# Nanobody variants against a U2A'/phosphoprotein 32 family protein

The target is the U2A'/phosphoprotein 32 family A C-terminal domain-containing protein from Euteleostomi.

Target sequence: MCVKIRCRELNVNKNYFTSFKQLPKLPQIQHLSLAENNIMTLSGISDLRHTPLESLILKRNPCEFQESYRQHVFSSLPNLKILDGIPKLPEDCSPPDPSFLPRMCTVL

Starting nanobody, numbered sequentially along the chain: QLQLVESGGGLVQAGGSLRLSCTASGSASQMSWFRQGPGKEREFVAVISKSSGRTFYVDSVKGRFTISRDNAKNTLYLQMNSLKSEDTAVYYCAAALSASDSHIYWGKGTRVTVSS

Co-folded model of the target and the binder:
Amino acid sequence: MCVKIRCRELNVNKNYFTSFKQLPKLPQIQHLSLAENNIMTLSGISDLRHTPLESLILKRNPCEFQESYRQHVFSSLPNLKILDGIPKLPEDCSPPDPSFLPRMCTVL
Amino acid sequence: QLQLVESGGGLVQAGGSLRLSCTASGSASQMSWFRQGPGKEREFVAVISKSSGRTFYVDSVKGRFTISRDNAKNTLYLQMNSLKSEDTAVYYCAAALSASDSHIYWGKGTRVTVSS
């Protein structure tokens, strides 16, 4: 396992990642780009929840084409500010399915 | 549990065409095609969303391949035109029920061999 303890920005676009679990540990990450990878689901994305991650790019991955994609990302990363270059919007705080509770999306 | 059954693979000459199908046992939020060439990692080919019909293709197949789905039949298609030897691979149908689901459902694959 590769640990990038000082890395604040990482661009791994155009690779063959299929999952967030394949990433090294990034405890200080602020800006992460995974555009044009093979990520189908958000499995493992919660590992980034306790990082200072502000900006994430996941465009041009299969996961982008899931129903309620933005809502699922922001539900998993409630402190994320920008997804795919677009700041968090009010509609991104809506639950990704009717049974999901969006408590973590609330800003007080 | 989702089951995926692919068909339509075979041997074809370069410049030829082939149509792949994948029938799912239920509905999925997105369905996609992946492929794995000899000695290569499994790579994304194309994806189509359920409700919007939005599509995305890896650059190497753009303009040559067309993904489509029939939601009533839970069937995914890949029309492959102008085939090249580098398109030789096992083609896999893949599906996920939702973005948050950790489980990816895979078919067994169908082999496409493009001869020069």

All structures and outcomes below are a model's predictions, and none has been checked by experiment.

1. The first mutant changes the nanobody's Ser100 to Gln and Ile104 to Glu, and it is predicted to bind far worse. Ser100 only grazes the target's His72, while Ile104 rests against target Met40. The mutant cannot be placed reliably on the target. Putting a carboxylate beside a greasy methionine is a plausible cause, though the two edits cannot be separated. The starting design remains the incumbent, the best so far.

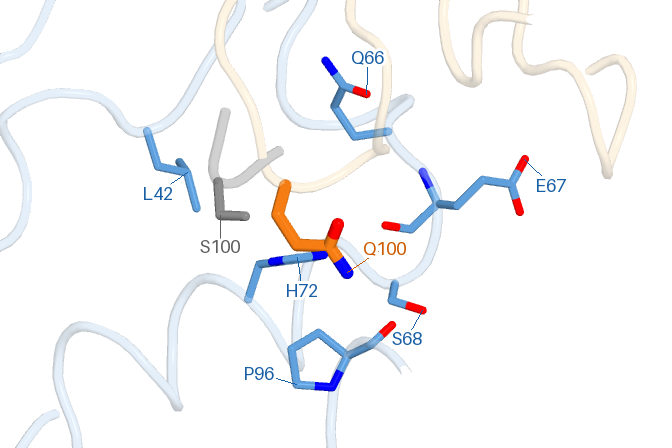
Ser100 to Gln laid onto the earlier pose, with the old side chain gray, the new one orange, and target residues including Leu42, Gln66 and His72 blue. Each close-up shows one of several predicted models, with close polar atoms joined by dashes; the discussion ignores those that don't recur across predictions.

2. With Ser49 to Phe and Ser102 to Asn, computed binding goes down sharply. In the incumbent, Ser49 lies against the target's Phe65, and Ser102 is at the fringe near target Thr41 and Ser43. No trustworthy binding mode emerges for the mutant. A rigid ring may not fit where the serine sat, but either edit could be responsible.

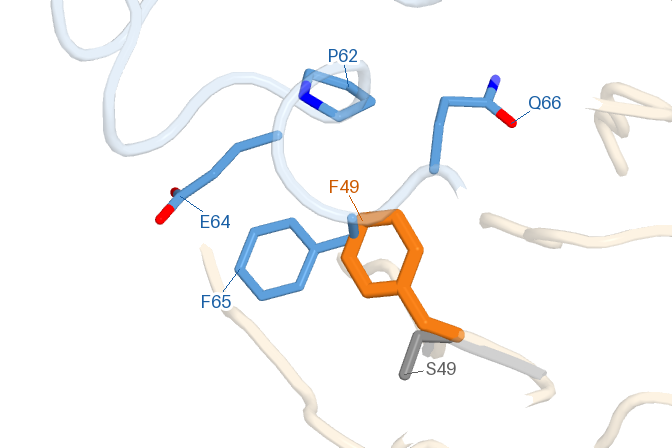
Ser49 to Phe laid onto the earlier pose, near target Pro62, Glu64, Phe65 and Gln66.

3. Ser29 to Arg together with Arg54 to Ala ranks far worse. Ser29 hydrogen-bonds to the target's Gln66 and the backbone of Glu67, while Arg54 forms a salt bridge with target Glu64 and leans on Phe65. Alanine supplies neither that charge nor that reach, and arginine may be too long to copy the serine's bonds. The mutant's placement is too uncertain to tell which matters more.

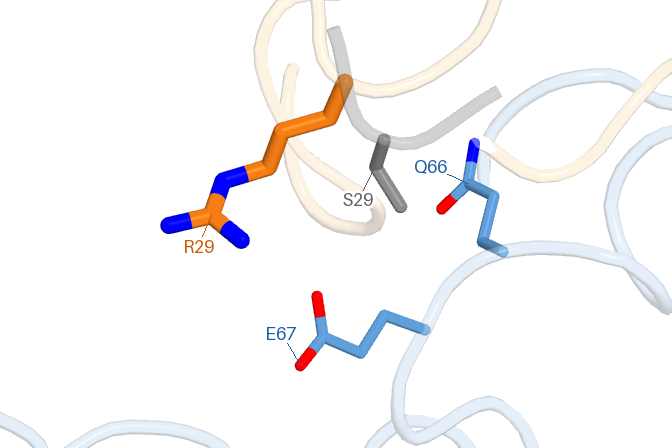
Ser29 to Arg, beside the target's Gln66 and Glu67.

4. The pairing of Ser49 to Val and Ser98 to Leu is strongly disfavored by the calculation. Both edits replace a small polar side chain with a branched hydrophobic one, the first against target Phe65 and the second within glancing distance of target Thr41 and Gln66. Crowding is possible at either site, but there is no dependable structure in which to check.

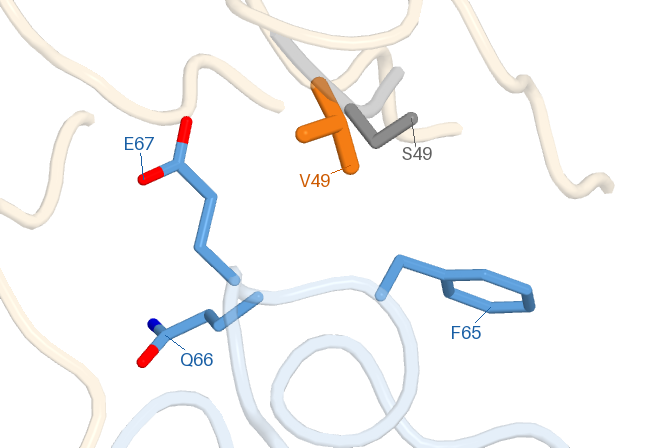
Ser49 to Val, with target Phe65, Gln66 and Glu67.

5. Ala95 to Arg leaves predicted affinity about the same. Both side chains make only marginal contact with the target's Met40, which may be why so large a change in size and charge matters so little. The edit is not kept.

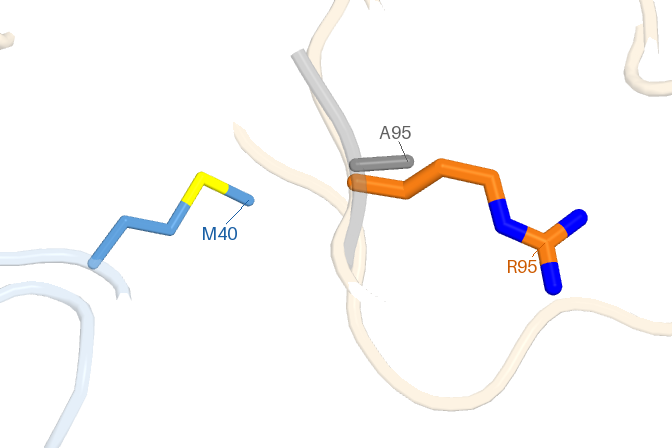
Ala95 to Arg, near the target's Met40.

6. Changing Val47 to Phe makes predicted affinity much lower. The valine nestles against Pro62 and Phe65, a hydrophobic patch on a helical stretch of the target. With phenylalanine the model finds no convincing complex. Since the new residue is also hydrophobic, the likely problem is its size or shape.

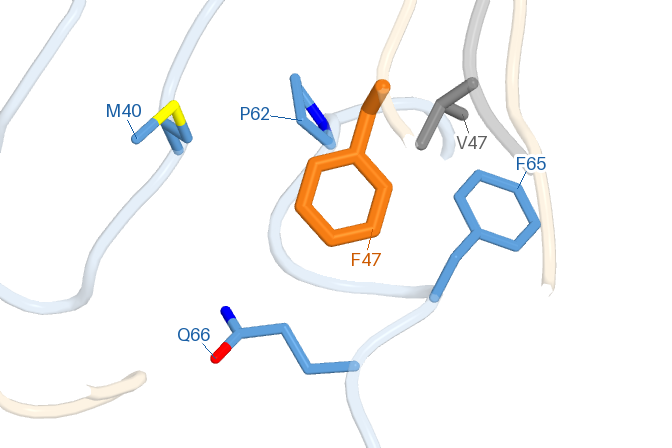
Val47 to Phe, among target Met40, Pro62, Phe65 and Gln66.

7. Ser49 to Met, made alone, is predicted to bind far worse. Methionine often sits well against aromatic rings such as the target's Phe65, yet here the serine's contact gives way to a complex that cannot be modelled with confidence. An edit at position 49 can therefore do great harm by itself.

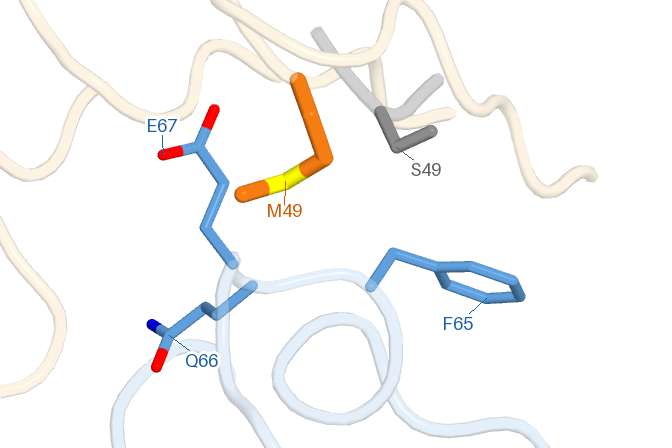
Ser49 to Met, alongside target Phe65, Gln66 and Glu67.

8. Asp101 to Ser ranks better and becomes the incumbent. Both residues hydrogen-bond through their backbone to the target's Thr41. Elsewhere, the nanobody's Lys62 comes near target Arg60, a meeting of like charges that would hardly help. The contacts thus do not explain the gain, though a small neutral side chain may be easier to accommodate than a carboxylate, which holds tightly to water.

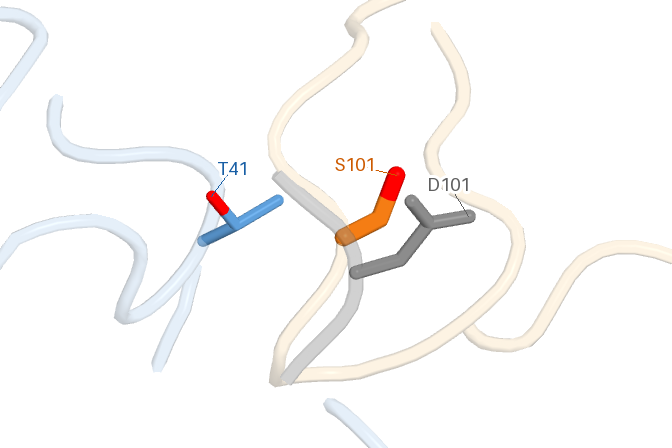
Asp101 to Ser, next to the target's Thr41.

9. Taking the new Ser101 to Arg sends computed binding far down. The backbone hydrogen bond to target Thr41 disappears, leaving only a faint contact. The target's Arg60 also loses a salt bridge to the nanobody's Asp59 and is no longer close to its Lys62. These changes suggest that the long side chain shifts how the nanobody sits.

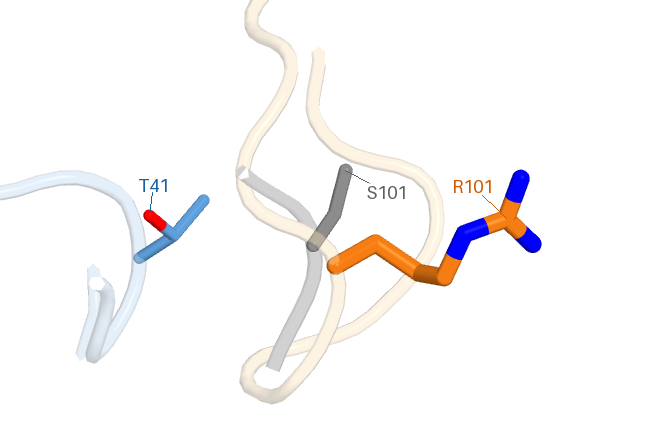
Ser101 to Arg, shown with target Thr41.

10. Val47 to Ile is heavily disfavored by the calculation. Isoleucine adds just one carbon to the side chain that meets target Pro62 and Phe65, yet the nanobody no longer settles into a credible position. Together with the phenylalanine result, this points to a snug site with little room beyond what valine fills.

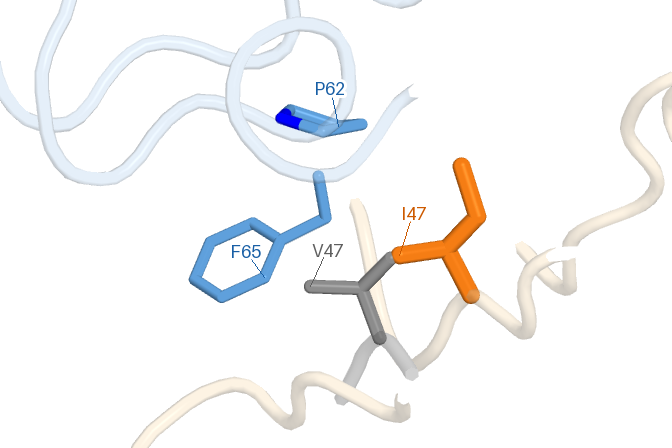
Val47 to Ile, by the target's Pro62 and Phe65.

11. Ser49 to Arg ranks about level with the incumbent and is not carried forward. Arginine keeps the contact with target Phe65 and adds a hydrogen bond to the backbone of Glu64, but the nanobody's Asp59 loses its salt bridge to target Arg60. Gain and loss may cancel. Size alone cannot explain the methionine result, then; perhaps a long side chain is tolerated when its polar tip finds a partner.

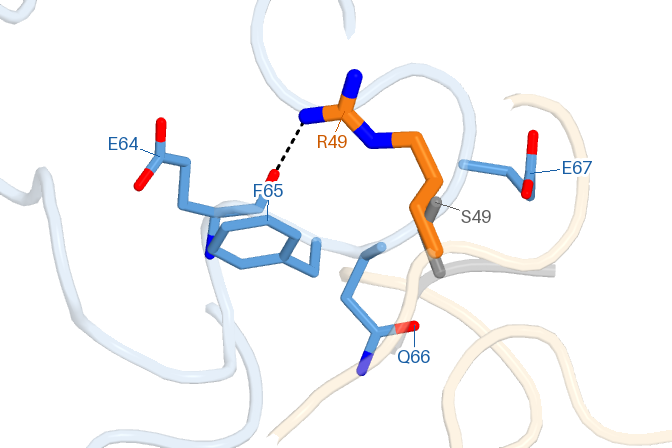
Ser49 to Arg, with target Glu64, Phe65, Gln66 and Glu67.

12. With Ser100 to Leu, predicted affinity is higher, and this mutant takes over as the incumbent. The serine only skims the target's Ser43 and His72, whereas leucine fits against Leu42 and His72. Covering that surface with a hydrophobic side chain probably outweighs the loss of the salt bridge between nanobody Asp59 and target Arg60.

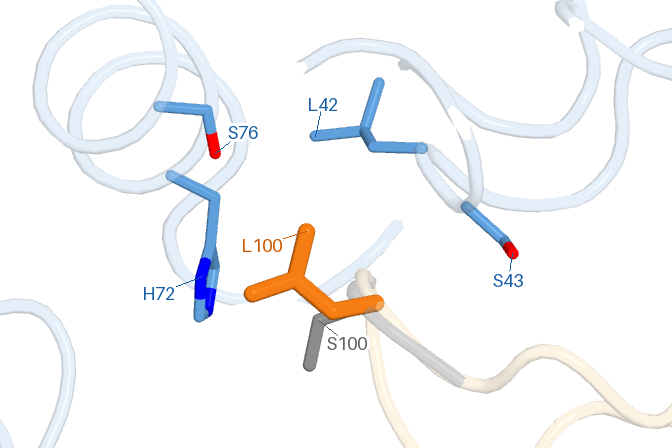
Ser100 to Leu, among target Leu42, Ser43, His72 and Ser76.

13. Ser101 to Gln is predicted to bind worse. The backbone hydrogen bond to target Thr41 survives, so the contacts offer no clear reason. Glutamine is neutral like serine, which hints that small size matters here, beyond simply avoiding a charge.

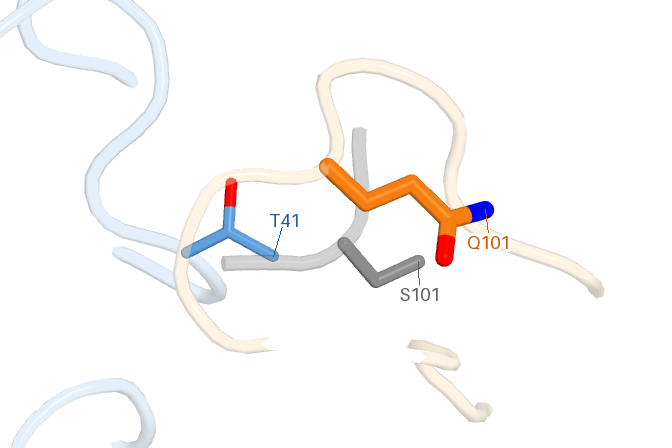
Ser101 to Gln, beside target Thr41.

14. Computed binding goes up when Ser29 to Tyr is combined with Thr55 to Tyr, and both join the incumbent. Tyr29 keeps the hydrogen bond to the backbone of target Glu67 and now lies against Gln66 instead of hydrogen-bonding to it. Position 55 hardly meets target Phe65 before or after. Elsewhere, the nanobody's Gln30 moves its hydrogen bond from the backbone of target Pro62 to that of Met40, also settling against that residue, and the nanobody's Arg42 backbone bonds to target Asn38. In exchange, Arg54 loses its salt bridge to target Glu64, and Ala99 its contact with target Gln66. Neither tyrosine can be credited alone.

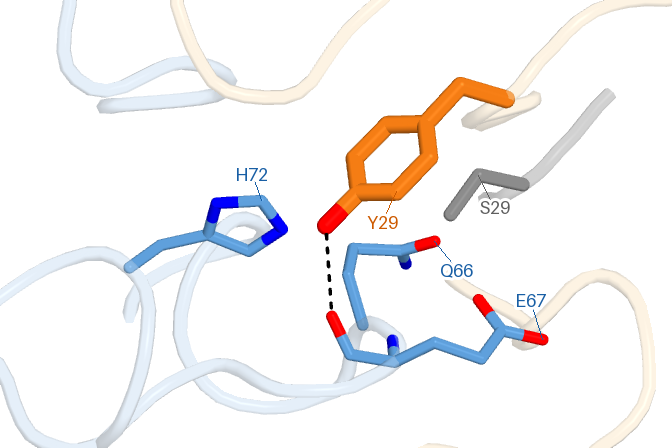
Ser29 to Tyr, with the target's Gln66, Glu67 and His72.

15. Ser49 to Ala plus Ile104 to Leu leaves computed binding essentially unchanged, so the incumbent stays. Position 49 now makes only light contact around target Phe65 and Glu67, as either residue, and leucine covers target Met40 much as isoleucine does. The nanobody's Ser51 loses a hydrogen bond to Glu67, but overall this conservative pair appears to be tolerated.

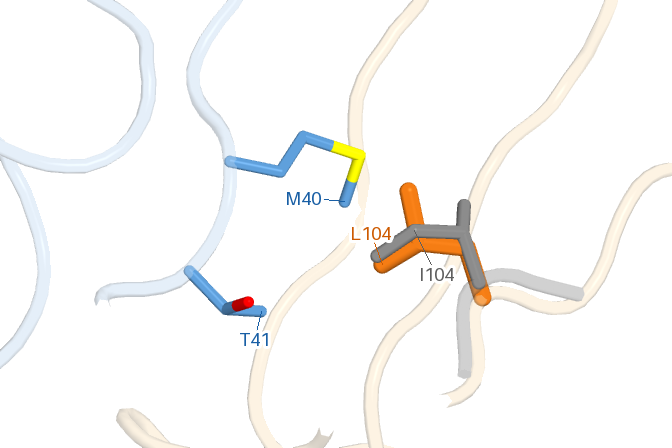
Ile104 to Leu, near target Met40 and Thr41.

16. A mutant carrying Gln30 to Phe and Ala96 to Tyr ranks much worse. Gln30 sits against the target's Met40 and Pro62 and hydrogen-bonds to the Met40 backbone, which a phenylalanine side chain cannot do. Ala96 just brushes target Met40 and Thr41. Two new rings may overfill this region, although the modelled complex is too uncertain to show it.

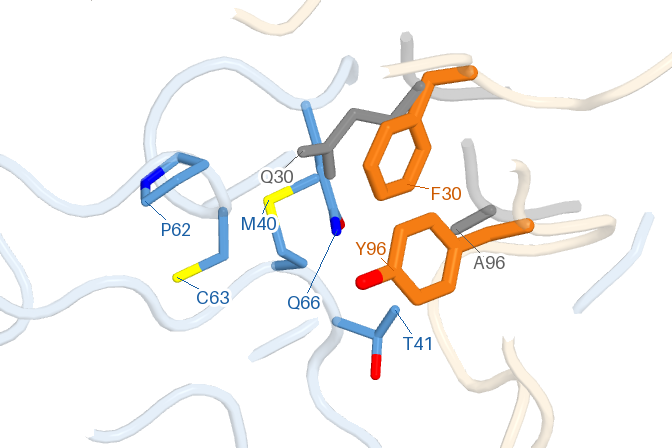
Gln30 to Phe and Ala96 to Tyr, with target Met40, Thr41, Pro62, Cys63 and Gln66.

17. For Phe56 to Trp, predicted affinity is lower. Either ring rests against the target's Arg60 and Phe65, so the visible differences lie elsewhere. The nanobody's Lys50 loses a backbone hydrogen bond to target Glu67, while Gln30 regains its bond to the backbone of target Pro62. The larger ring may nudge the interface into a less favorable arrangement.

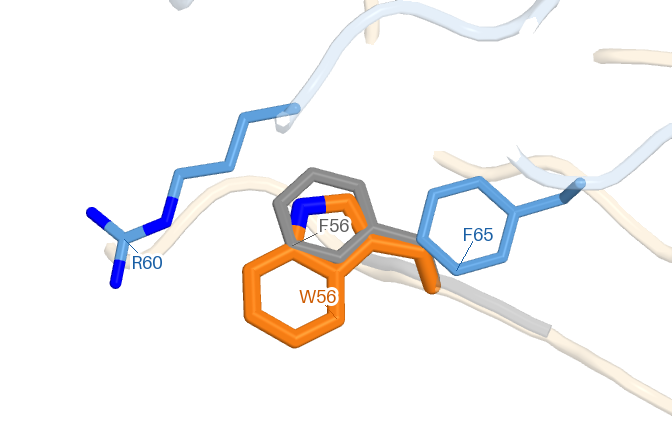
Phe56 to Trp, alongside target Arg60 and Phe65.

18. Gln30 to Leu with the reversal Leu100 to Ser is disfavored by the calculation. Leu30 contacts the target's Met40 and Gln66 but lacks glutamine's hydrogen bond, and Ser100 scarcely reaches target Leu42. The nanobody's Ser32 also replaces its Phe34 against Met40. Serine at 100 has already ranked below leucine, so the cost of Leu30 itself, if any, is unclear.

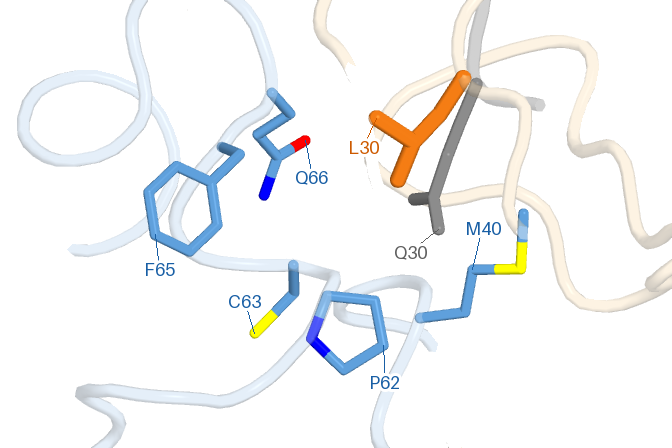
Gln30 to Leu, among target Met40, Pro62, Cys63, Phe65 and Gln66.

19. Ser101 to Phe brings computed binding down. The backbone hydrogen bond to target Thr41 is lost, and the ring finds no consistent contact to replace it. As with arginine, a bulky side chain seems to keep the loop's backbone from its partner.

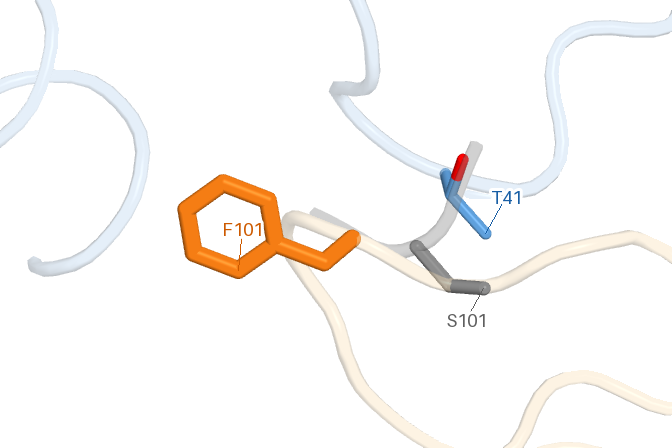
Ser101 to Phe, shown with the target's Thr41.

The best design overall is mutant 14, which carries Ser29 to Tyr, Thr55 to Tyr, Ser100 to Leu and Asp101 to Ser. It is predicted to bind far better than the start, and its interface is modelled with confidence.

Final sequence: QLQLVESGGGLVQAGGSLRLSCTASGSAYQMSWFRQGPGKEREFVAVISKSSGRYFYVDSVKGRFTISRDNAKNTLYLQMNSLKSEDTAVYYCAAALSALSSHIYWGKGTRVTVSS

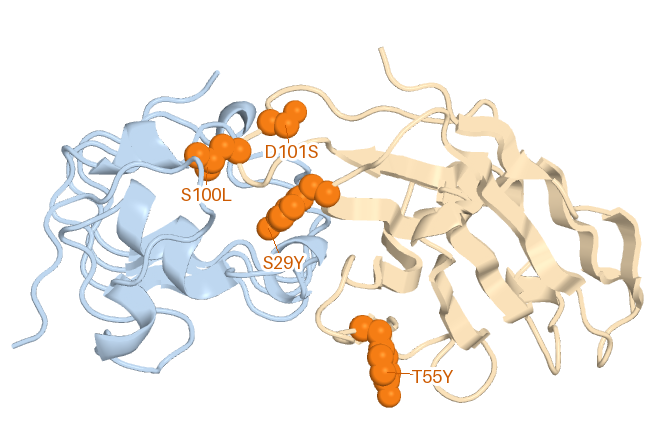
The whole final complex, with the target pale blue, the nanobody pale orange, and side chains that differ from the start as orange spheres.

The predictions favor a binder that fits closely over the target's hydrophobic patches. Target Met40 is surrounded by the nanobody's Gln30, Phe34, Ala94 and Ile104, where leucine also appears acceptable. The patch at target Pro62 and Phe65 is covered by Phe44, Val47, Arg54 and Phe56, with valine preferred at 47 and phenylalanine at 56. Target Leu42 is better served by leucine than serine at nanobody position 100.

Around these patches, the favored design relies on hydrogen bonds, many through its backbone. Ala99 pairs with target Leu42, and position 101, best as a small neutral serine, bonds to target Thr41. Nanobody residues 50 to 52 and Tyr29 hold target Glu67, while Arg42 and Phe44 hold target Asn38. The tyrosines at 29 and 55 are supported only as a pair. Individual salt bridges seem less essential, since two improved mutants each give one up.

The calculation argues against enlarging positions 47, 56 or 101 and against methionine at 49, where serine, arginine and apparently alanine are tolerated. With less certainty, because the edits come in pairs, it also disfavors valine or phenylalanine at 49, an acid at 104, and replacing Gln30 or Arg54. Added bulk helps most clearly at position 100, where a hydrophobic side chain reaches target surface that a short one leaves uncovered.